Nanobody substitutions against an Epilithonimonas receiver domain

The site on this target, a response regulator receiver domain-containing protein from Epilithonimonas, posed a mixed chemical problem. Exposed hydrophobic side chains lay among glutamates and aspartates, so a binder had to cover a greasy patch while accommodating the negative charge around it. All complex structures were predicted, and binding effects were judged from those models without experimental measurement.

Target sequence: MSKKAILIFDINPSFRELLEVIFLESAYRVVLSDSSQDAVQQIDFHRPYVVLINTWLSGDNAFKIMHHIRQDLYFNNIPVILLGTNFNLAAIKNEVGADDYILQPLDIDELEYKMDRYSYEITI

Starting nanobody: QVQLVETGGGLVQPGGSLRLSCTASGFISNYRFMTWYRQAPGKQRELVAVIHSKSGASNYTDSVRGRFTISRDNTKNMVYLQMNSLKPEDTAVYYCNVFKAGSWGQGTQVTVSS

Predicted structure:
Amino acid sequence: MSKKAILIFDINPSFRELLEVIFLESAYRVVLSDSSQDAVQQIDFHRPYVVLINTWLSGDNAFKIMHHIRQDLYFNNIPVILLGTNFNLAAIKNEVGADDYILQPLDIDELEYKMDRYSYEITI
Amino acid sequence: QVQLVETGGGLVQPGGSLRLSCTASGFISNYRFMTWYRQAPGKQRELVAVIHSKSGASNYTDSVRGRFTISRDNTKNMVYLQMNSLKPEDTAVYYCNVFKAGSWGQGTQVTVSS
Repeated sequence: MSKKAILIFDINPSFRELLEVIFLESAYRVVLSDSSQDAVQQIDFHRPYVVLINTWLSGDNAFKIMHHIRQDLYFNNIPVILLGTNFNLAAIKNEVGADDYILQPLDIDELEYKMDRYSYEITI
Repeated sequence: QVQLVETGGGLVQPGGSLRLSCTASGFISNYRFMTWYRQAPGKQRELVAVIHSKSGASNYTDSVRGRFTISRDNTKNMVYLQMNSLKPEDTAVYYCNVFKAGSWGQGTQVTVSS
């Protein structure tokens, strides 16, 4: 039995490591990345059910990552959820073309609901 | 609705220690996670430490790793944050939480100054 992979793009390693505790004993395993330049290659290698992108400041990193994903022949429909603290996160989600967003501080019920929802909607 | 109460804050010199305490409504063993956040003046509330209730696995932000320890005592129904080697940049209001974004206590002030 292998856990479902969640690929997380975040330049802040402390936050990513805290997420590993959150997903401990879950059906998911966390794969952490601090590089946007190889997003499609990382998706191809890890075959995640869902991608999380931490937007931190302005969402510019999210735009670059989404551009590469949505232009790819095979992975263009992979679910992407934005994480962030920005009040405008819903607008950023729509602008970059992500599937959903989660505001911090985290709500565990919301996180679990969205992970479960998107894990059933992937057809690869 | 979770009711959360934080205690144990105070004024301490750099290098000192404090132990924060947290109670939650109901039994803490029923929550999958217990966490500590902090909020410095003019900054956003940030997650500092997390403990998984069943496994006891814990982790921390890099700024506090090795200095802070999250723990729990199910028999006393308490969650703790042991804070050692305190620095001025640790000055903040500290909050416990169970990953419920709409349920916060009043927090407890920690002030580290000489």

Residues were numbered sequentially along each chain, without an antibody numbering scheme. In the starting model, the binder's Phe33, Leu47, Val50 and Phe99 covered a patch formed by target Leu18, Val21, Ile22, Leu106 and Ile108. Binder Arg32, Arg65 and Lys100 paired with target Glu112, Glu17 and Asp109, respectively. Every substitution was made in the binder, on the current lead, which was initially this design.

1. With threonine in place of Arg32, lysine in place of Phe33 and isoleucine in place of Ala101, predicted binding was much weaker than for the current lead. In CDR1, Arg32 had formed a salt bridge with target Glu112, and Phe33 had rested against target Val21, Ile22 and Ile108. Ala101 in CDR3 had only grazed the target. No reliable pose emerged, but losing an ion pair while bringing charge to a hydrophobic patch was a plausible cause.

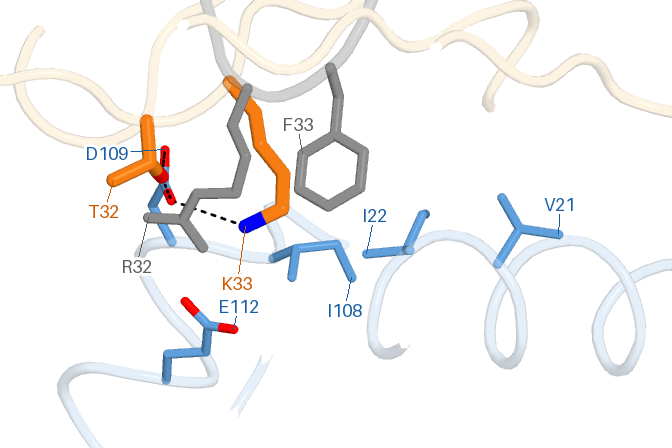
Lysine in place of Phe33 and threonine in place of Arg32 near target Val21, Ile22, Ile108 and Glu112, with old side chains gray, new ones orange and target residues blue. The close-ups each come from a single predicted structure, whose polar contacts are dashed; the text goes by what most predictions agree on, which may be fewer bonds.

2. Threonine in place of Ser58 and serine in place of Ala101 appeared to impair predicted binding severely. Ser58 in CDR2 had brushed target Val21, and Ala101 had lain at the edge of target Pro105, Leu106 and Asp107. These faint contacts did not explain so large a loss, and the variant's pose was uncertain.

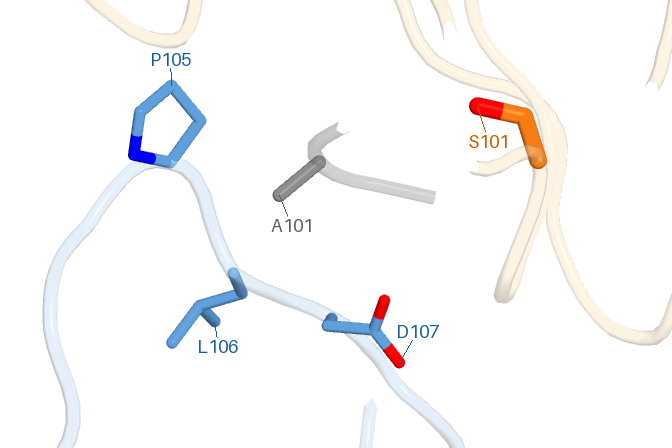
Serine in place of Ala101, laid onto the earlier pose beside target Pro105, Leu106 and Asp107.

3. The variant with valine in place of Ala57 and serine in place of Ala101 showed a loss in computed affinity. Ala57 in CDR2 had made only glancing contact with target Val21 and Leu24. Ser101 was common to this variant and the last, but it was never tested alone, and without a dependable pose neither substitution could be blamed.

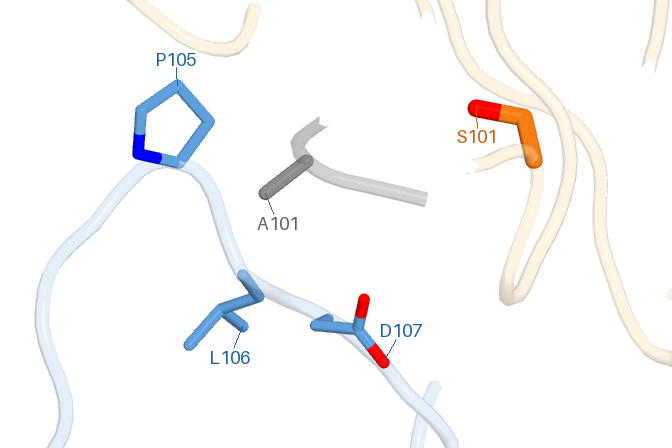
Serine in place of Ala101, superimposed on the earlier pose near target Pro105, Leu106 and Asp107.

4. The variant with aspartate in place of Ser58, tyrosine in place of Phe99 and arginine in place of Lys100 underperformed the current lead by a wide margin in modelled binding. In CDR3, Phe99 had packed against target Ile22, Leu106 and Ile108, with a backbone hydrogen bond to the last, while Lys100 had paired with target Asp109. The pose was unresolved. Arginine preserved the charge, but the tyrosine hydroxyl may have suited the patch poorly, and Asp58 added negative charge near an acidic surface.

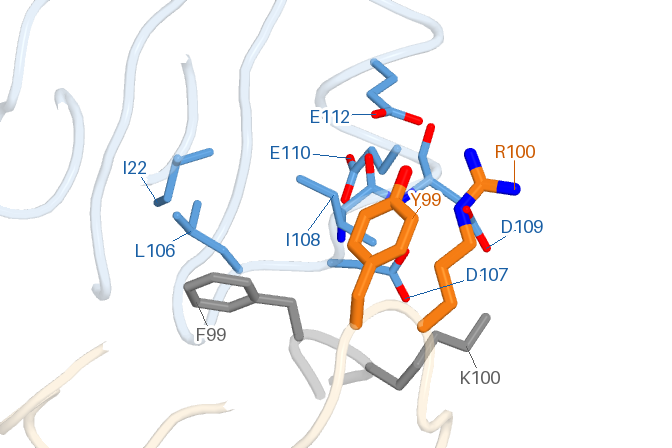
Tyrosine in place of Phe99 and arginine in place of Lys100, laid onto the earlier pose with target Ile22, Leu106, Ile108 and Asp109.

5. The predicted affinity conferred by tyrosine in place of Phe33, aspartate in place of Val50 and asparagine in place of Ser58 trailed far behind that of the current lead. Val50 in CDR2 had sat against target Leu18 and Val21. Burying a carboxylate there would mean shedding its water without gaining a partner. This was a likely contributor, although all three positions changed together and the complex could not be placed reliably.

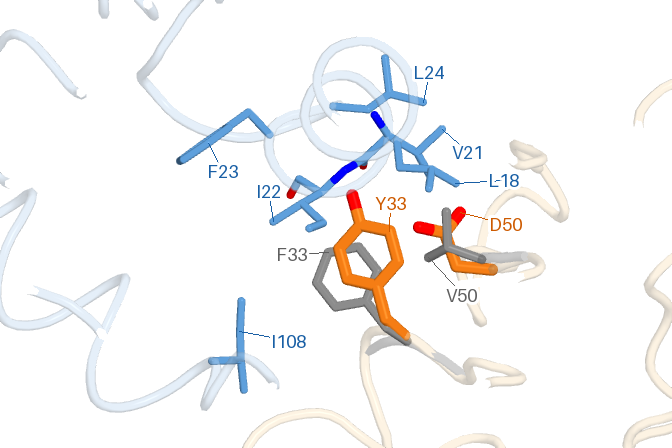
Tyrosine in place of Phe33 and aspartate in place of Val50, laid onto the earlier pose against target Leu18, Val21, Ile22 and Ile108.

6. With isoleucine in place of His52, phenylalanine in place of Ala57 and lysine in place of Asn59, all in CDR2, binding was predicted to be weaker than for the current lead. His52 and Asn59 had hydrogen-bonded to the backbone of target Leu24 and Glu17, respectively. Isoleucine had no side-chain donor or acceptor, and lysine had a different reach from asparagine, so both bonds may have been lost. No trustworthy pose was available to confirm this.

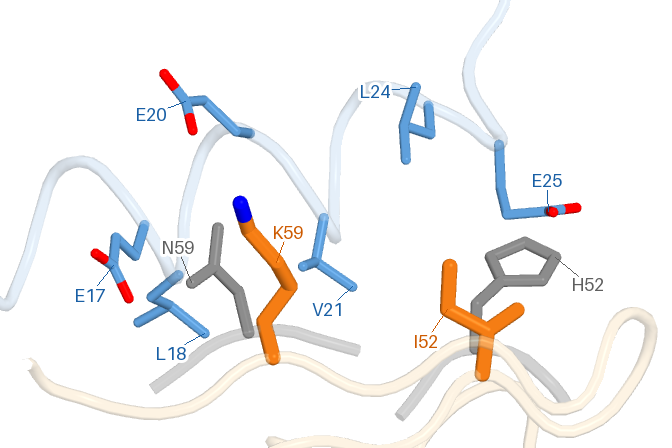
Lysine in place of Asn59 and isoleucine in place of His52, near target Glu17, Val21, Leu24 and Glu25.

7. Methionine in place of Phe33, asparagine in place of Val50 and glutamate in place of Ser55 appeared to weaken modelled binding greatly. Ser55 in CDR2 had lightly touched target Leu24 and Glu25. The binding mode was unclear, but Glu55 could have been repelled by target Glu25, and Asn50 again offered a polar group to a nonpolar surface.

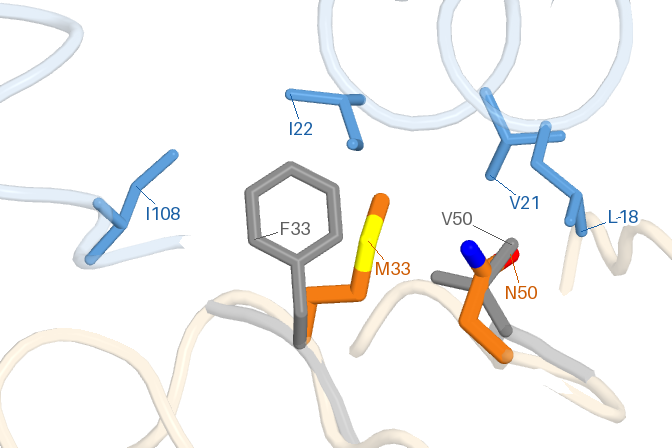
Methionine in place of Phe33 and asparagine in place of Val50, laid onto the earlier pose by target Leu18, Val21, Ile22 and Ile108.

8. The variant with methionine in place of Phe33 and tyrosine in place of Ser58 registered a loss in predicted affinity. Methionine kept position 33 hydrophobic but traded a rigid ring for a flexible chain, while tyrosine added bulk at the rim near target Val21. Either might have disturbed the fit, and no convincing pose distinguished them.

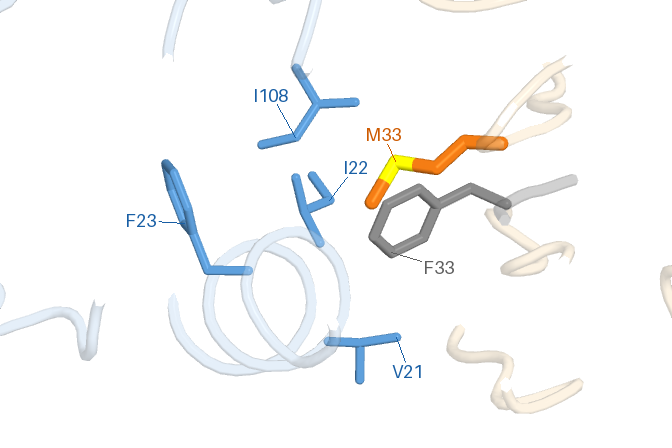
Methionine in place of Phe33, with target Val21, Ile22 and Ile108.

9. The variant with tryptophan in place of Phe33 and methionine in place of Val50 fell far short of the current lead in computed binding. Both original residues had touched target Val21, and both replacements were larger. Crowding was a reasonable inference, though the pose was undetermined. Added hydrophobic bulk was apparently not enough for this patch.

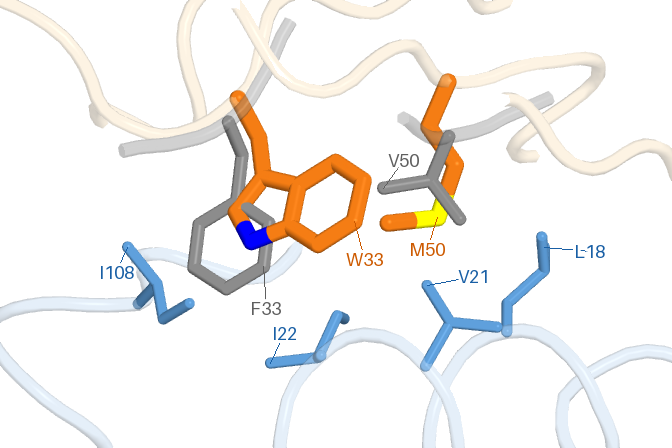
Tryptophan in place of Phe33 and methionine in place of Val50, beside target Leu18, Val21, Ile22 and Ile108.

10. The modelled affinity conferred by serine in place of Arg32 and isoleucine in place of Phe33 was far below that of the current lead. Serine could not replace the salt bridge to target Glu112, and isoleucine, branched next to the backbone, would meet the patch differently from a flat ring. With no settled pose, these effects could not be separated.

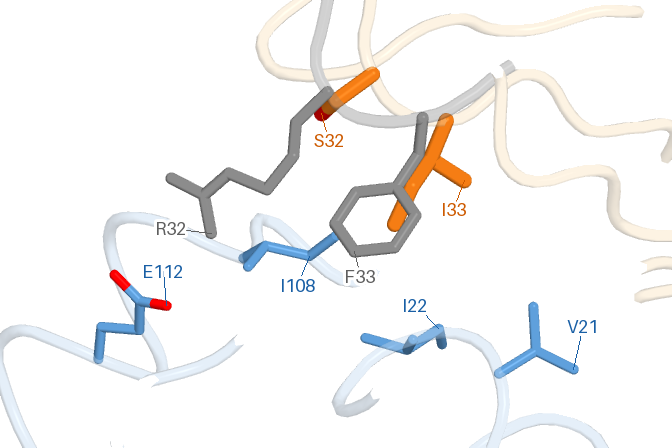
Isoleucine in place of Phe33 and serine in place of Arg32, near target Val21, Ile22, Ile108 and Glu112.

11. With aspartate in place of both His52 and Phe99, expected binding was weaker than for the current lead. The substitutions removed the imidazole that had bonded to the backbone of target Leu24 and the ring that had covered target Ile22, Leu106 and Ile108. The new arrangement was uncertain, but additional carboxylates were probably unwelcome on a surface both greasy and acidic.

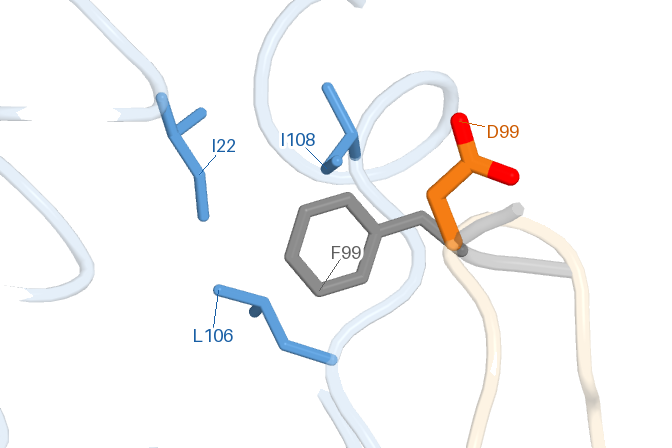
Aspartate in place of Phe99, with target Ile22, Leu106 and Ile108.

12. Valine in place of Arg32 and threonine in place of Ser58 appeared to reduce predicted binding sharply, and left no reliable pose. Valine could not pair with target Glu112, which fitted the earlier losses involving Arg32. However, Thr58 had also been present in the large loss of variant 2, so its share remained open.

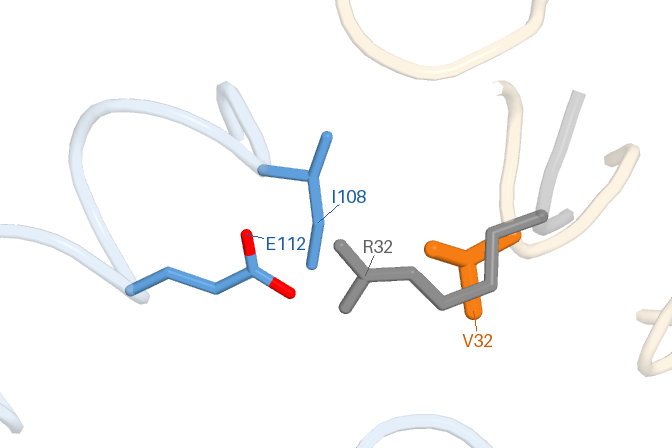
Valine in place of Arg32, laid onto the earlier pose near target Ile108 and Glu112.

13. The variant with tryptophan in place of Phe33 and leucine in place of Phe99 gave a loss in modelled affinity. Both phenylalanines had pressed against target Ile22 and Ile108. Enlarging one and shrinking the other preserved hydrophobic character but may have spoiled the shape match. The prediction was too uncertain to show how.

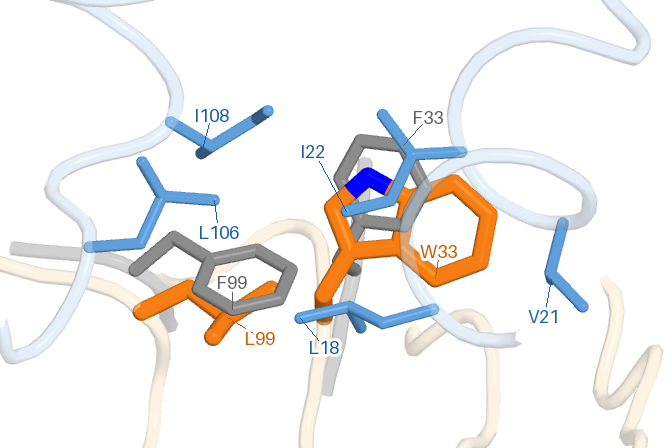
Leucine in place of Phe99 and tryptophan in place of Phe33, near target Val21, Ile22, Leu106 and Ile108.

14. The variant with valine in place of both Ala57 and Ser58 outperformed the current lead in predicted binding. Where Ala57 had only skimmed target Val21 and Leu24, Val57 packed against Leu24. Val58, like the serine, made marginal contact with target Val21. The added nonpolar contact was a plausible source of the gain, but Val57 had also been in variant 3, so it could not be credited alone. Both valines were carried forward.

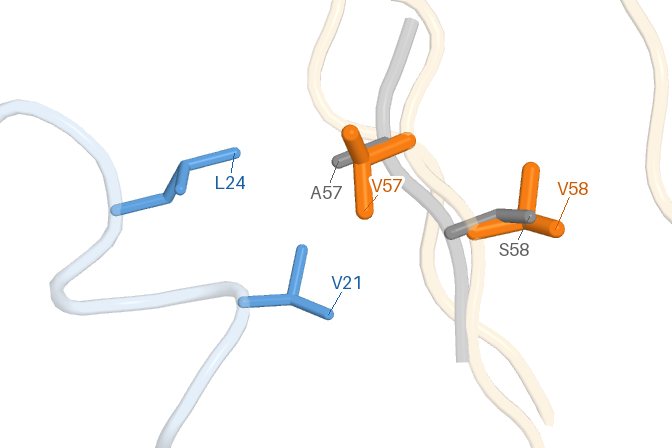
Valine in place of Ala57 and Ser58, beside target Val21 and Leu24.

15. The computed affinity conferred by leucine in place of Phe33 and serine in place of Phe99 exceeded that of the current lead. Leu33 still packed against target Ile22 and Ile108 but no longer against Val21, and Ser99 kept none of the phenylalanine's contacts steadily. The pose shifted: binder Arg32 gained hydrogen bonds to the backbone of target Ile22 and Leu24 and came to rest against target Ser26. Binder Tyr37 lost its packing on target Pro105, binder Asn59 its packing on target Glu17, and binder Asp62 a backbone hydrogen bond to target Ser14. Removing both rings may have let the binder settle into a better overall fit. The pair was retained.

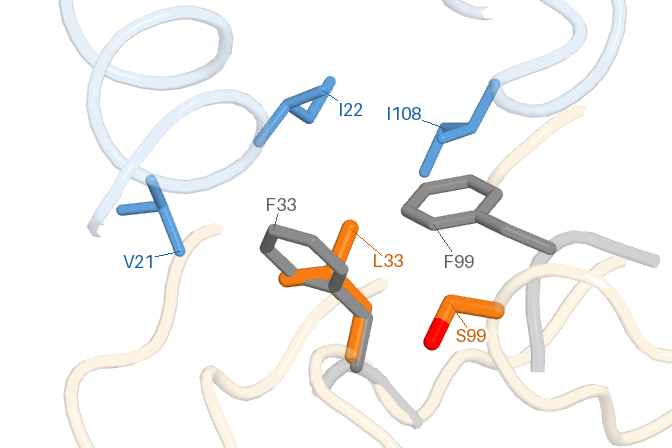
Leucine in place of Phe33 and serine in place of Phe99, with the old binder laid onto the new pose against target Val21, Ile22 and Ile108.

16. With glutamate in place of Arg32 and serine in place of Asn59, predicted binding was far weaker than for the current lead. Glu32 lost the arginine's backbone hydrogen bonds, its contact with target Ser26 and its salt bridge, and put a like charge near target Glu112. Ser59 preserved the asparagine's packing on target Leu18 and Val21 and still hydrogen-bonded to target Glu17, though no longer to its backbone. The charge reversal was therefore the likelier cause.

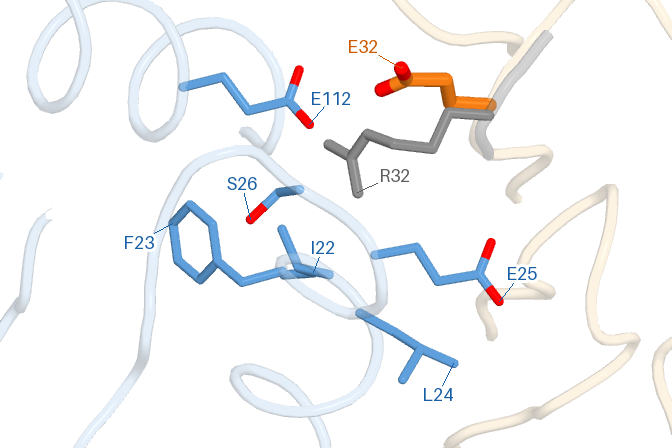
Glutamate in place of Arg32, near target Ile22, Leu24, Ser26 and Glu112.

17. Arginine in place of Lys54, threonine in place of Ser55 and serine in place of Ala101 appeared to improve modelled binding. In CDR2, Arg54 kept the lysine's salt bridge to target Glu25 and also packed against that residue, perhaps helped by its broad guanidinium group. Thr55 grazed target Leu24, as the serine had, and Glu25 too. Position 101 had no steady contact before or after, which suggested that Ser101 was tolerated in this pose. Arg54 offered the clearest explanation but was not isolated, and all three were kept.

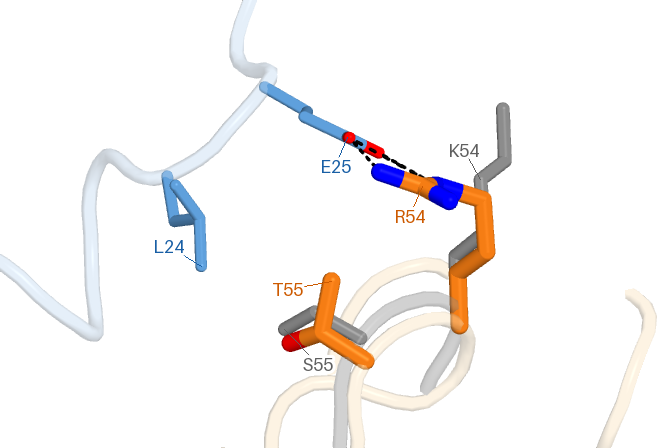
Arginine in place of Lys54 and threonine in place of Ser55, beside target Leu24 and Glu25.

18. The variant with valine in place of Arg32, valine in place of Leu33 and lysine in place of Arg54 showed a large loss in predicted affinity. No dependable pose remained. Val32 could supply neither the arginine's hydrogen bonds nor its ion pair, and the shorter Val33 may have fallen short of target Ile22 and Ile108. Lys54 had paired with target Glu25 in the previous lead, making the CDR1 substitutions the stronger suspects.

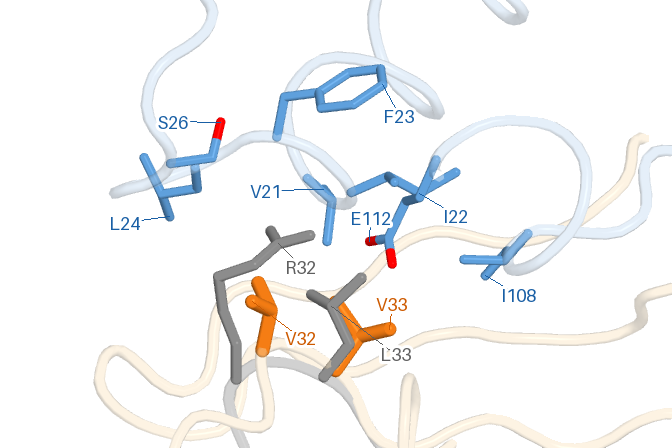
Valine in place of Arg32 and Leu33, near target Ile22, Leu24, Ser26, Ile108 and Glu112.

The best design overall was variant 17, carrying Leu33, Arg54, Thr55, Val57, Val58, Ser99 and Ser101. Its predicted binding was far better than that of the starting nanobody, although its interface was modelled with only moderate confidence.

Final sequence: QVQLVETGGGLVQPGGSLRLSCTASGFISNYRLMTWYRQAPGKQRELVAVIHSRTGVVNYTDSVRGRFTISRDNTKNMVYLQMNSLKPEDTAVYYCNVSKSGSWGQGTQVTVSS

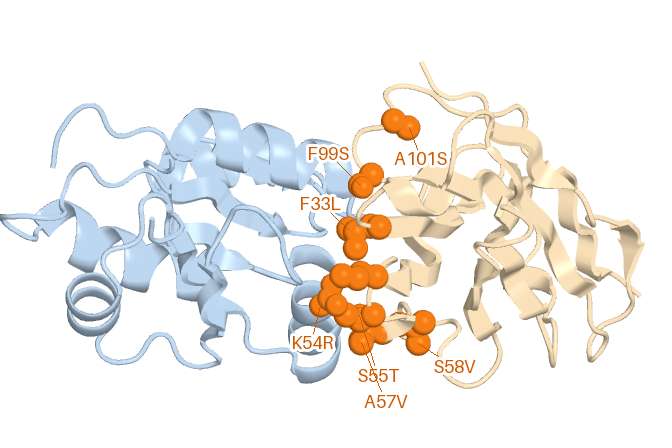
The whole final complex, with the target pale blue, the binder pale orange and the side chains that differ from the start as orange spheres.

The predictions favored a compact hydrophobic center on the binder: Leu33 against target Ile22 and Ile108, Val50 against target Val21, Val57 against target Leu24, and framework Leu47 against target Leu18 and Ile108. Large rings were not required, since leucine at position 33 worked together with a small serine at 99.

At the rim, they favored long cationic side chains, with binder Arg32 meeting target Glu112 and binder Arg54 meeting target Glu25. Polar groups also engaged the target's backbone: binder Arg32 at Ile22 and Leu24, binder His52 at Leu24, binder Asn59 at Glu17 and binder Tyr37 at Ile108.

The predictions most consistently disfavored replacing binder Arg32, replacing binder Val50 with polar or longer residues, and introducing carboxylates near this acidic site. Variants that replaced binder His52 or put tryptophan at position 33 also fared worse. Because every variant combined substitutions, these preferences remained inferences from combinations.